A minibinder against bacterial cysteine dioxygenase

A tyrosine is the only aromatic residue at this site on bacterial cysteine dioxygenase, a patch of strands and loops that also carries leucines, lysines and a glutamate. All structures and binding outcomes here were computed from modelled interfaces, not measured.

Target sequence: MNTFIKSLKKYSILNFPVNEVSTFIMESDIQKYNLAKYEHFSKKMYTRNRIYKDDHFEILLLCWLPNQMAPIHGHEGEKCWFKVLNGSLEICNYSLQSTNPLSLILNEKIDASIGYVDGPADIHSIKNCSQDPVSTLHIYTKPYDTCAVYDLKKKRIDRLKMLYHSIDGKLC

Starting 65-residue binder: GRKRYIVALATPAEAQGQLDRFRASGKFTEKTLQAMARQVARVKRQARDPDEQIPFIVELDPADN

Co-folded model of the target and the binder:
Amino acid sequence: MNTFIKSLKKYSILNFPVNEVSTFIMESDIQKYNLAKYEHFSKKMYTRNRIYKDDHFEILLLCWLPNQMAPIHGHEGEKCWFKVLNGSLEICNYSLQSTNPLSLILNEKIDASIGYVDGPADIHSIKNCSQDPVSTLHIYTKPYDTCAVYDLKKKRIDRLKMLYHSIDGKLC
Amino acid sequence: GRKRYIVALATPAEAQGQLDRFRASGKFTEKTLQAMARQVARVKRQARDPDEQIPFIVELDPADN
């Protein structure tokens, strides 16, 4: 993990060049790191477990029980990558068509399995459609506390405050 | 190529309004407009009342942006 963080710190100086960072994440053998202390599941919803944070980026482990989902959301103009560490997820990538009335373009629907790297994402949704728990490693540039949620039913864009389930393996 | 879709939830009136706006914009091919018209017809058939929202999923012509 320390080598992974050190490399991302170097990329942060370069403002996270997309192709280089994506290739780095794809080629990283994250499976060799012991992430067990960060792995926390909740029956209420998927969890955000913070591994590392500085002023330039954060690294989270997200844990998804079957049928848990992140709704359609944006990343505040920042870059988000994630890597599937086990199992499989459904990922939908969108772009904004119109705000009034609210409509999106679904650009890609992906059945992602172990080792798949998504990003840099803008608007997406994520769902564990499998029968098994899933973990994903996320890299967010310039950490933010809230995100836009695109609610197609209510035809509005809401603000969602994003909370950590754990920090350094300790429940919040 | 991957297929792209305009996605929304729409009542019958909202679906018709979206088609009217798309036609007026001049920004979409006839293939996209025909796909949207089929979705408008589907929404009108499936809705049990005027306020029911139905998935409105329009396949974009690859030629449209």

In the starting model, the binder's first strand formed backbone hydrogen bonds with target Leu104 and Leu106. Substitutions were always made in the binder, and residues numbered 94 or higher belong to the target.

1. The first variant had leucine in place of Arg4, tryptophan in place of Ile6 and glutamate in place of Leu9. Arg4 and Ile6 had only grazed the target, while Leu9 lay against Leu152 and Lys153. Against the starting design, it lost heavily on predicted affinity. No reliable complex emerged; a charge beside Leu152 may have contributed.

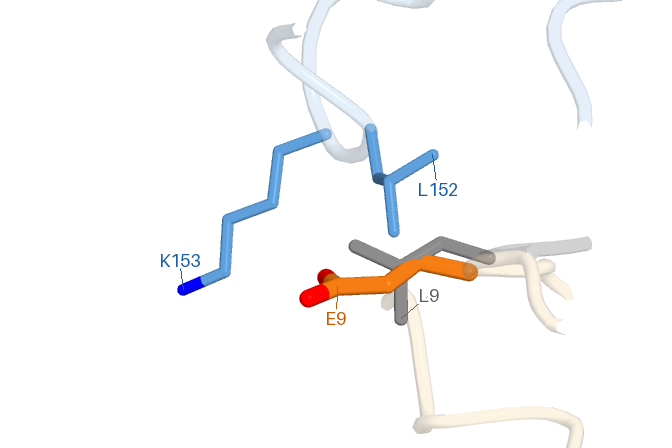
Glutamate in place of Leu9 near target Leu152 and Lys153, with the old side chain gray, the new one orange and target residues blue. These views use one predicted model apiece and draw its polar contacts as dashes; only those that persist from model to model count as bonds in the text.

2. Tyrosine went in place of Arg4, phenylalanine in place of Ala8, isoleucine in place of Arg21 and glutamate in place of Gln53. Ala8 had skimmed Ser103, Arg21 had rested on Pro101, and Gln53 had hydrogen-bonded to the Lys153 backbone. Predicted affinity was severely compromised. The model found no dependable placement, leaving the cause open.

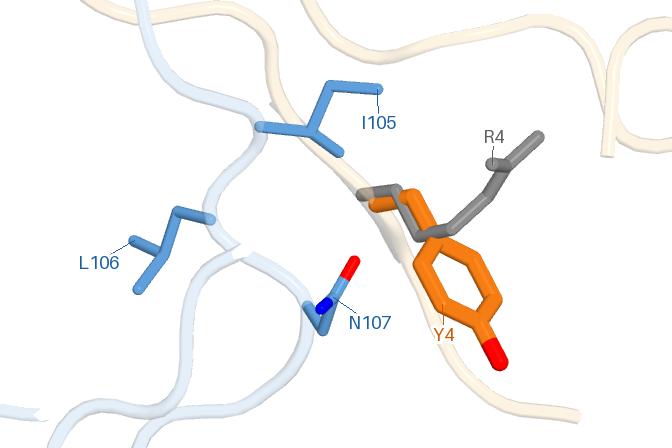
Tyrosine in place of Arg4, with target Ile105, Leu106 and Asn107.

3. This variant had glutamine in place of Glu14, which formed a salt bridge with Lys155, and tyrosine in place of Phe22, which brushed Gln97. Modelled binding was far worse than that of the running best. The binder's position became uncertain, possibly because glutamine could not offset the lysine's charge.

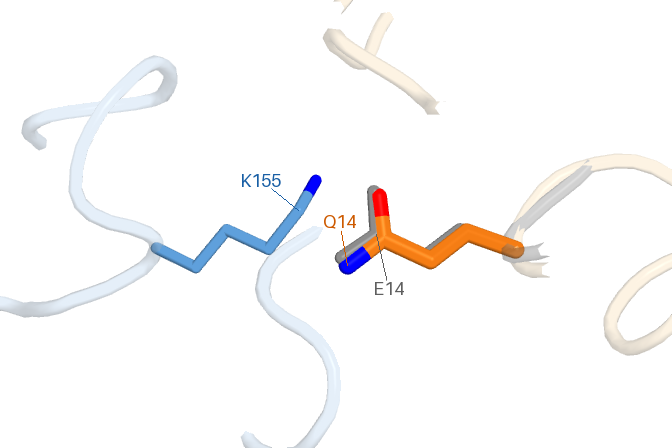
Glutamine in place of Glu14, with target Lys155.

4. Tryptophan went in place of Tyr5, the strand partner of Leu106, and phenylalanine in place of Arg21, the neighbour of Pro101. The variant was predicted to perform worse than the running best. Trp5 preserved the pairing and packing, while Phe21 left Pro101. Binder Gln18 gained a hydrogen bond to Ser103 and Phe22 met Gln97, so the contacts gave no clear explanation.

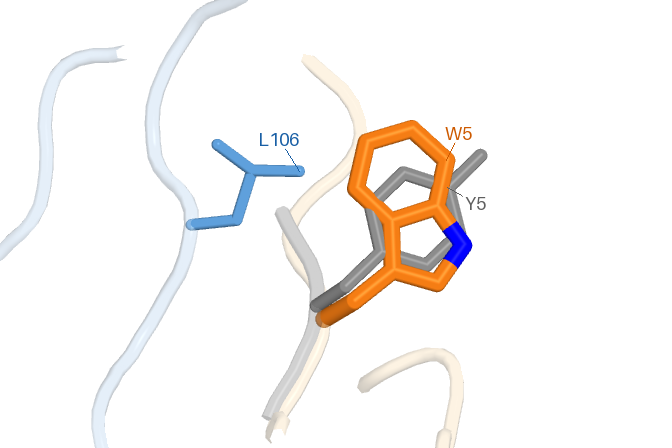
Tryptophan in place of Tyr5, with target Leu106.

5. Asparagine went in place of Ala8, tyrosine in place of Leu9 and histidine in place of Arg21, at positions facing Ser103, Leu152 and Pro101 respectively. The binder was predicted to rank above the running best, and all three substitutions were kept. Asn8 hydrogen-bonded to Ser103 and Tyr9 retained the leucine's contacts, although His21 lost Pro101 and Glu14 stopped packing against Lys155. The new bond may have helped, as may a ring covering Leu152 and the hydrocarbon stem of Lys153.

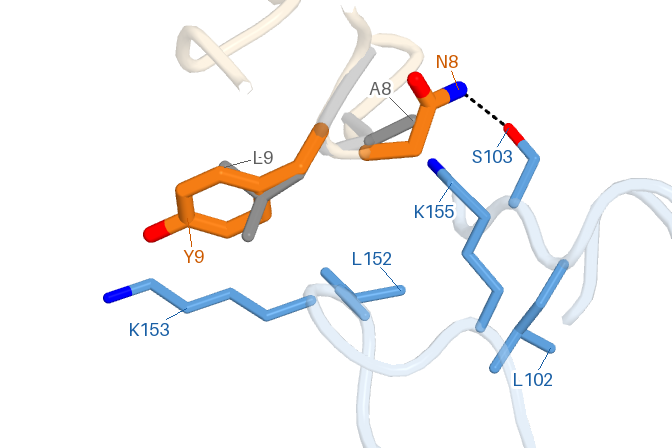
Tyrosine in place of Leu9 and asparagine in place of Ala8, with target Ser103, Leu152, Lys153 and Lys155.

6. Tryptophan went in place of both Arg4, now against Asn107, and the peripheral Ile6, with methionine in place of Leu60, which lay on Ile105. The variant was predicted to engage the target far less strongly than the running best did. It had no credible docked arrangement, perhaps because the large rings crowded the paired strands.

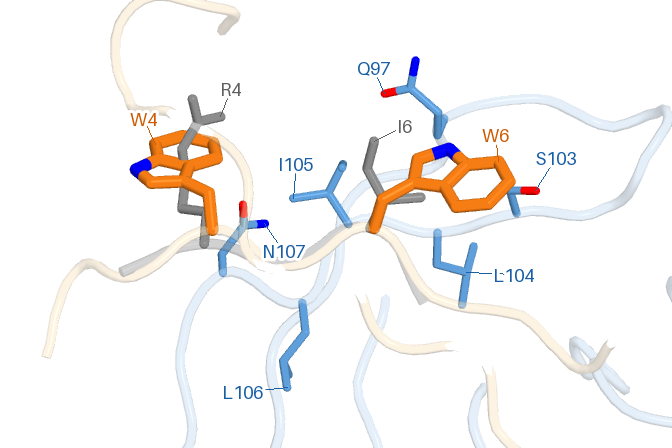
Tryptophan in place of Ile6 and Arg4, with target Gln97 and Ser103 through Asn107.

7. Leucine went in place of Val7, which nestled among Tyr94, Leu104 and Leu106, and histidine in place of Asn65, which grazed Ile105. Against the running best, the variant lost on predicted affinity. Leu7 kept the backbone pairing but traded its packing partners for Leu152, and His65 made no lasting contact. Compact, strand-favoring valine probably fitted this hydrophobic patch better.

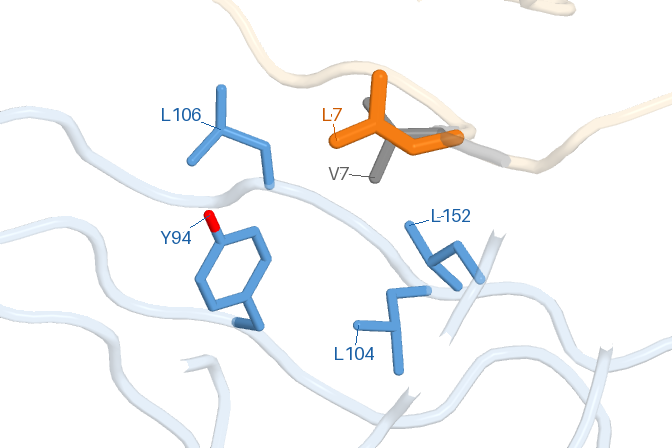
Leucine in place of Val7, with target Tyr94, Leu104, Leu106 and Leu152.

8. This variant had phenylalanine in place of both Arg2 and Tyr5, arginine in place of Tyr9 and leucine in place of Phe28. Arg2 had formed a salt bridge with Glu108, the tyrosines had met Leu106 and Leu152, and Phe28 had skimmed Gln97. Predicted affinity was badly compromised. Phe5 and Arg9 preserved their contacts, but positions 2 and 28 disengaged and Gln53 shifted from Lys153 to Lys155. Losing the salt bridge and adding positive charge beside lysines were both plausible costs.

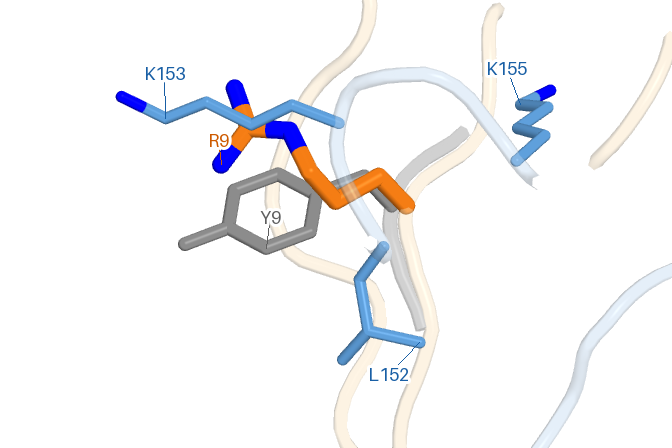
Arginine in place of Tyr9, with target Leu152, Lys153 and Lys155.

9. Alanine went in place of Val7, in the patch around Leu104, and leucine in place of Phe22, which now rested on Gln97. Computed binding was much worse than that of the running best. No trustworthy complex formed; the smaller side chains may have left both surfaces poorly covered.

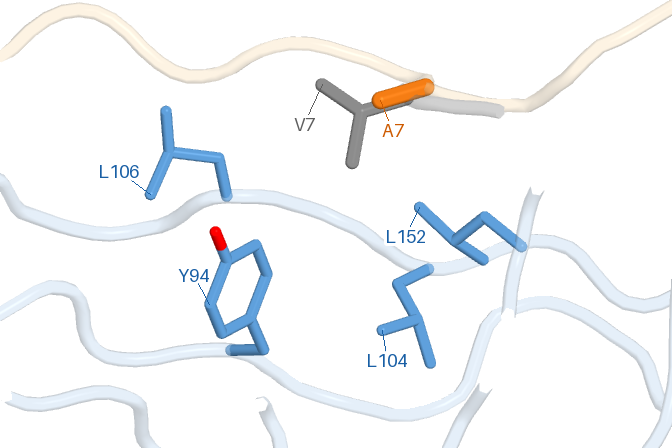
Alanine in place of Val7, with target Tyr94, Leu104, Leu106 and Leu152.

10. Leucine went in place of both Tyr5, against Leu106, and the lightly engaged Ile6, with arginine in place of Tyr9, against Leu152 and Lys153. The variant was predicted to perform far worse than the running best. Leu5 held its contacts and Leu6 reached Gln97, but Arg9 lost its backbone hydrogen bond to Lys155, and Gln53 lost its bond to Lys153. Repulsion between Arg9 and the lysines was again a possibility.

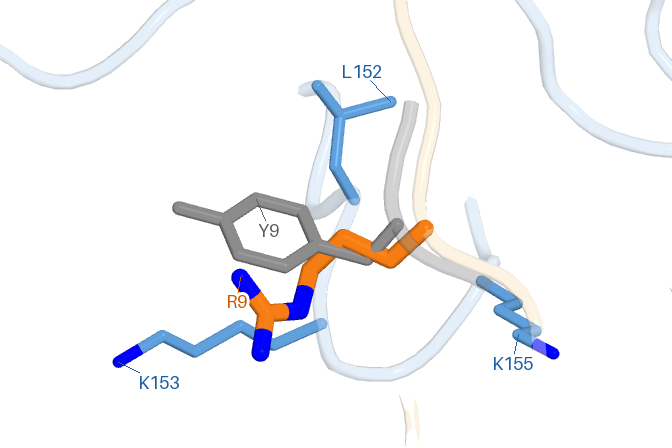
Arginine in place of Tyr9, with target Leu152, Lys153 and Lys155.

11. Arginine went in place of Tyr5, leucine in place of Phe22, and alanine in place of both Asn8 and Leu60. The old residues had met Leu106, Gln97, Ser103 and Ile105 respectively. The binder was predicted to rank far below the running best. Its placement was unresolved, perhaps because so much hydrophobic cover was removed.

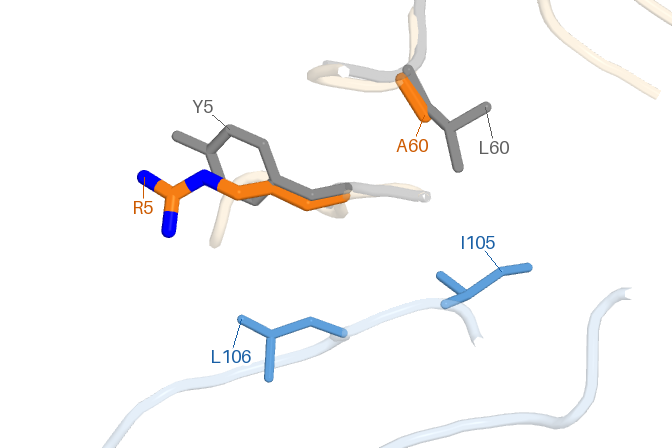
Arginine in place of Tyr5 and alanine in place of Leu60, with target Ile105 and Leu106.

12. This variant had arginine in place of Lys3, valine in place of Ile6, leucine in place of Phe28 and threonine in place of Asn65. All had made only glancing contact, around Gln97 and Ser103 through Asn107. It was predicted to engage the target much less strongly than the running best did. Arg3 and Val6 remained marginal while Leu28 and Thr65 fell away, changes too small to explain the loss.

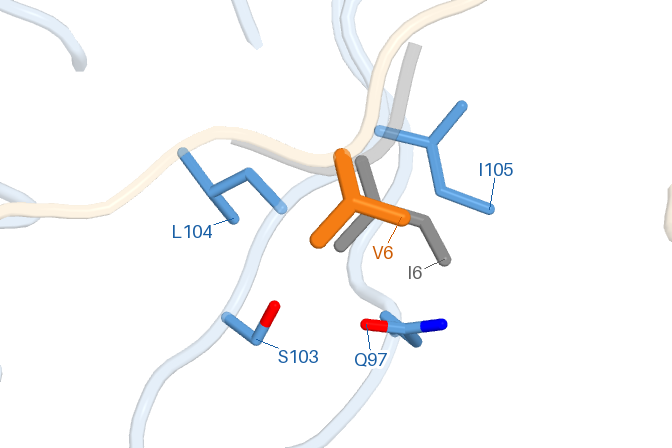
Valine in place of Ile6, with target Gln97, Ser103, Leu104 and Ile105.

13. Phenylalanine went in place of Ala10, which brushed Lys155, and arginine in place of His21, which had no stable partner. Against the running best, the variant won on predicted affinity, and both substitutions were kept. Phe10 lay against Lys155, Arg21 regained Pro101, and Gln53 packed against Lys153. Asn8 moved its hydrogen bonding from Ser103 to Lys155 and the Leu102 backbone, while Glu14 lost its salt bridge. The added packing probably outweighed that loss.

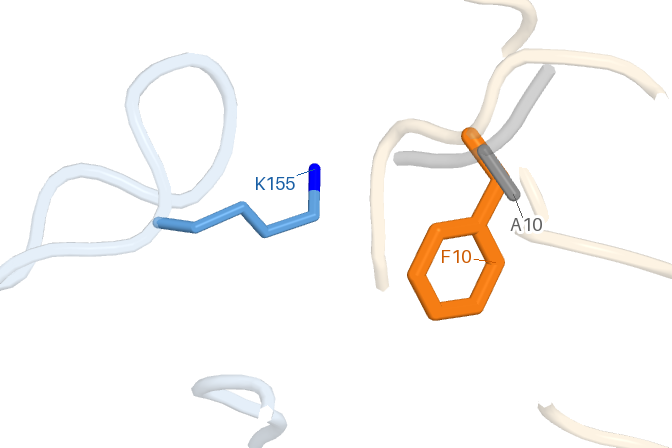
Phenylalanine in place of Ala10, with target Lys155.

14. Isoleucine went in place of Phe10, tyrosine in place of Arg21, asparagine in place of Phe28 and valine in place of Leu60. Those residues had met Lys155, Pro101, Gln97 (faintly) and Ile105 respectively. Predicted affinity was greatly compromised. Tyr21 held Pro101, but Ile10 only skimmed Lys155, Val60 disengaged, and Tyr5 and Tyr9 came off their leucines. Weaker hydrophobic packing likely outweighed the restored Glu14 salt bridge and new contacts with Gln97 and Ser98.

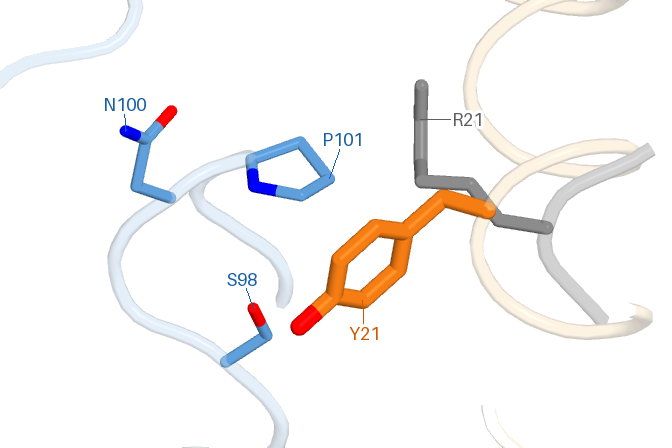
Tyrosine in place of Arg21, with target Ser98, Asn100 and Pro101.

15. Methionine went in place of Arg4, asparagine in place of Gln53 and phenylalanine in place of Leu60. Arg4 had lain along Ile105 and Asn107, Gln53 against Lys153, and Leu60 on Ile105. Modelled binding was far worse than that of the running best. No convincing complex remained to show why.

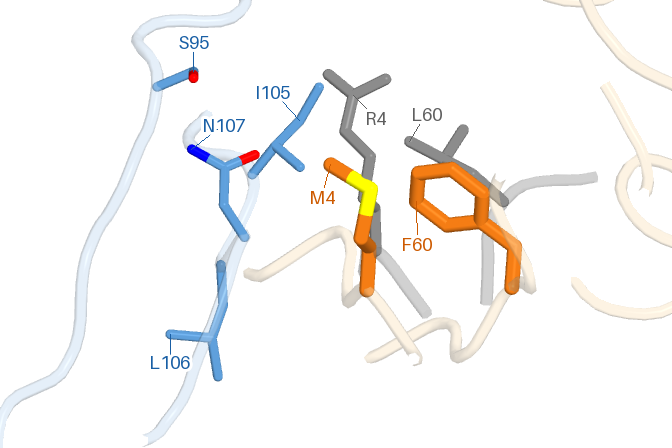
Methionine in place of Arg4 and phenylalanine in place of Leu60, with target Ser95, Ile105, Leu106 and Asn107.

16. Valine went in place of Ile6, alanine in place of Asn8, asparagine in place of Arg42 and proline in place of Gln53. Ile6 had been marginal and Arg42 unengaged, while Asn8 had hydrogen-bonded to Leu102 and Lys155, and Gln53 to Lys153. The variant was predicted to perform better than the running best, and all four were kept. Ala8 settled against Ser103 and Pro53 against Lys155, while Phe10 moved from Lys155 to Pro101 and Ser103. Val7 exchanged Leu106 for Leu152, and Tyr9 lost its backbone bond to Lys155. Closer nonpolar fit may have repaid the lost hydrogen bonds, though no substitution was isolated.

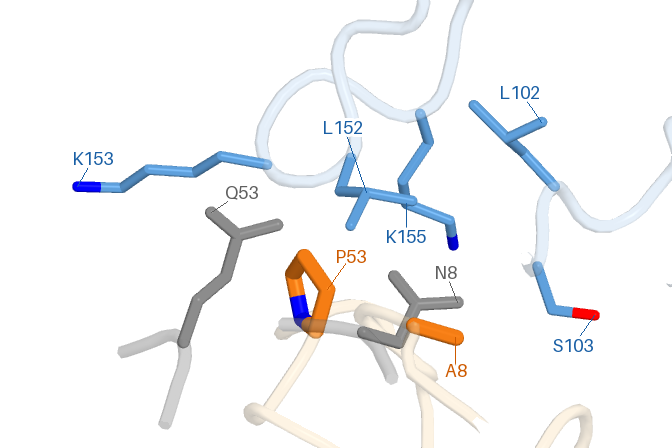
Alanine in place of Asn8 and proline in place of Gln53, with target Leu102, Ser103, Lys153 and Lys155.

17. Leucine went in place of both Tyr5 and Val7, arginine in place of Ala8 and tryptophan in place of Tyr9. This stretch had packed against Tyr94, Ser103, Leu104, Leu106, Leu152 and Lys153. The binder was predicted to rank far below the running best. It could not be placed reliably, possibly because the bulkier side chains obstructed strand pairing.

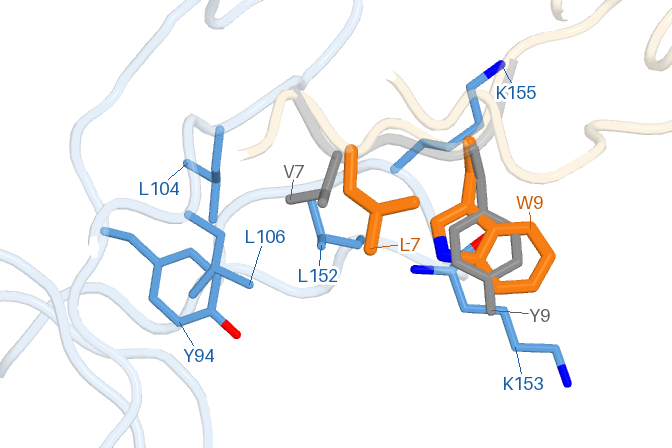
Leucine in place of Val7 and tryptophan in place of Tyr9, laid onto the earlier design's pose, with target Tyr94, Leu104, Leu152 and Lys153.

Variant 16 was the best overall, with a confidently modelled interface and predicted binding far better than the start. It differed from the starting design at Val6, Tyr9, Phe10, Asn42 and Pro53.

Final binder: GRKRYVVAYFTPAEAQGQLDRFRASGKFTEKTLQAMARQVANVKRQARDPDEPIPFIVELDPADN

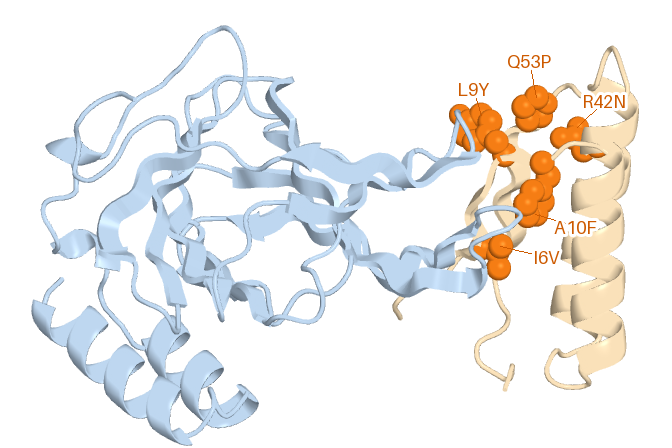
The final complex, with the target pale blue, the binder pale orange and side chains that differ from the start as orange spheres.

The predictions favored a binder strand pairing with target Leu104 and Leu106, carrying tyrosine at position 5 against Leu106 and compact valine at 7 against Tyr94, Leu104 and Leu152. Further along, they favored small Ala8 at Ser103, aromatic Tyr9 over Leu152 and Lys153, and aromatic Phe10 over Pro101. Around this strand, binder Arg2 and Glu14 complemented target Glu108 and Lys155, Arg4 met Asn107, Gln18 and Phe22 met Gln97, and Pro53 covered Lys155. Since substitutions always came in groups, the cautions are tentative: the predictions disfavored charge at binder position 9, resizing Val7, tryptophan at 6, and replacing Arg4, Tyr5, Phe22, Phe28 or Leu60.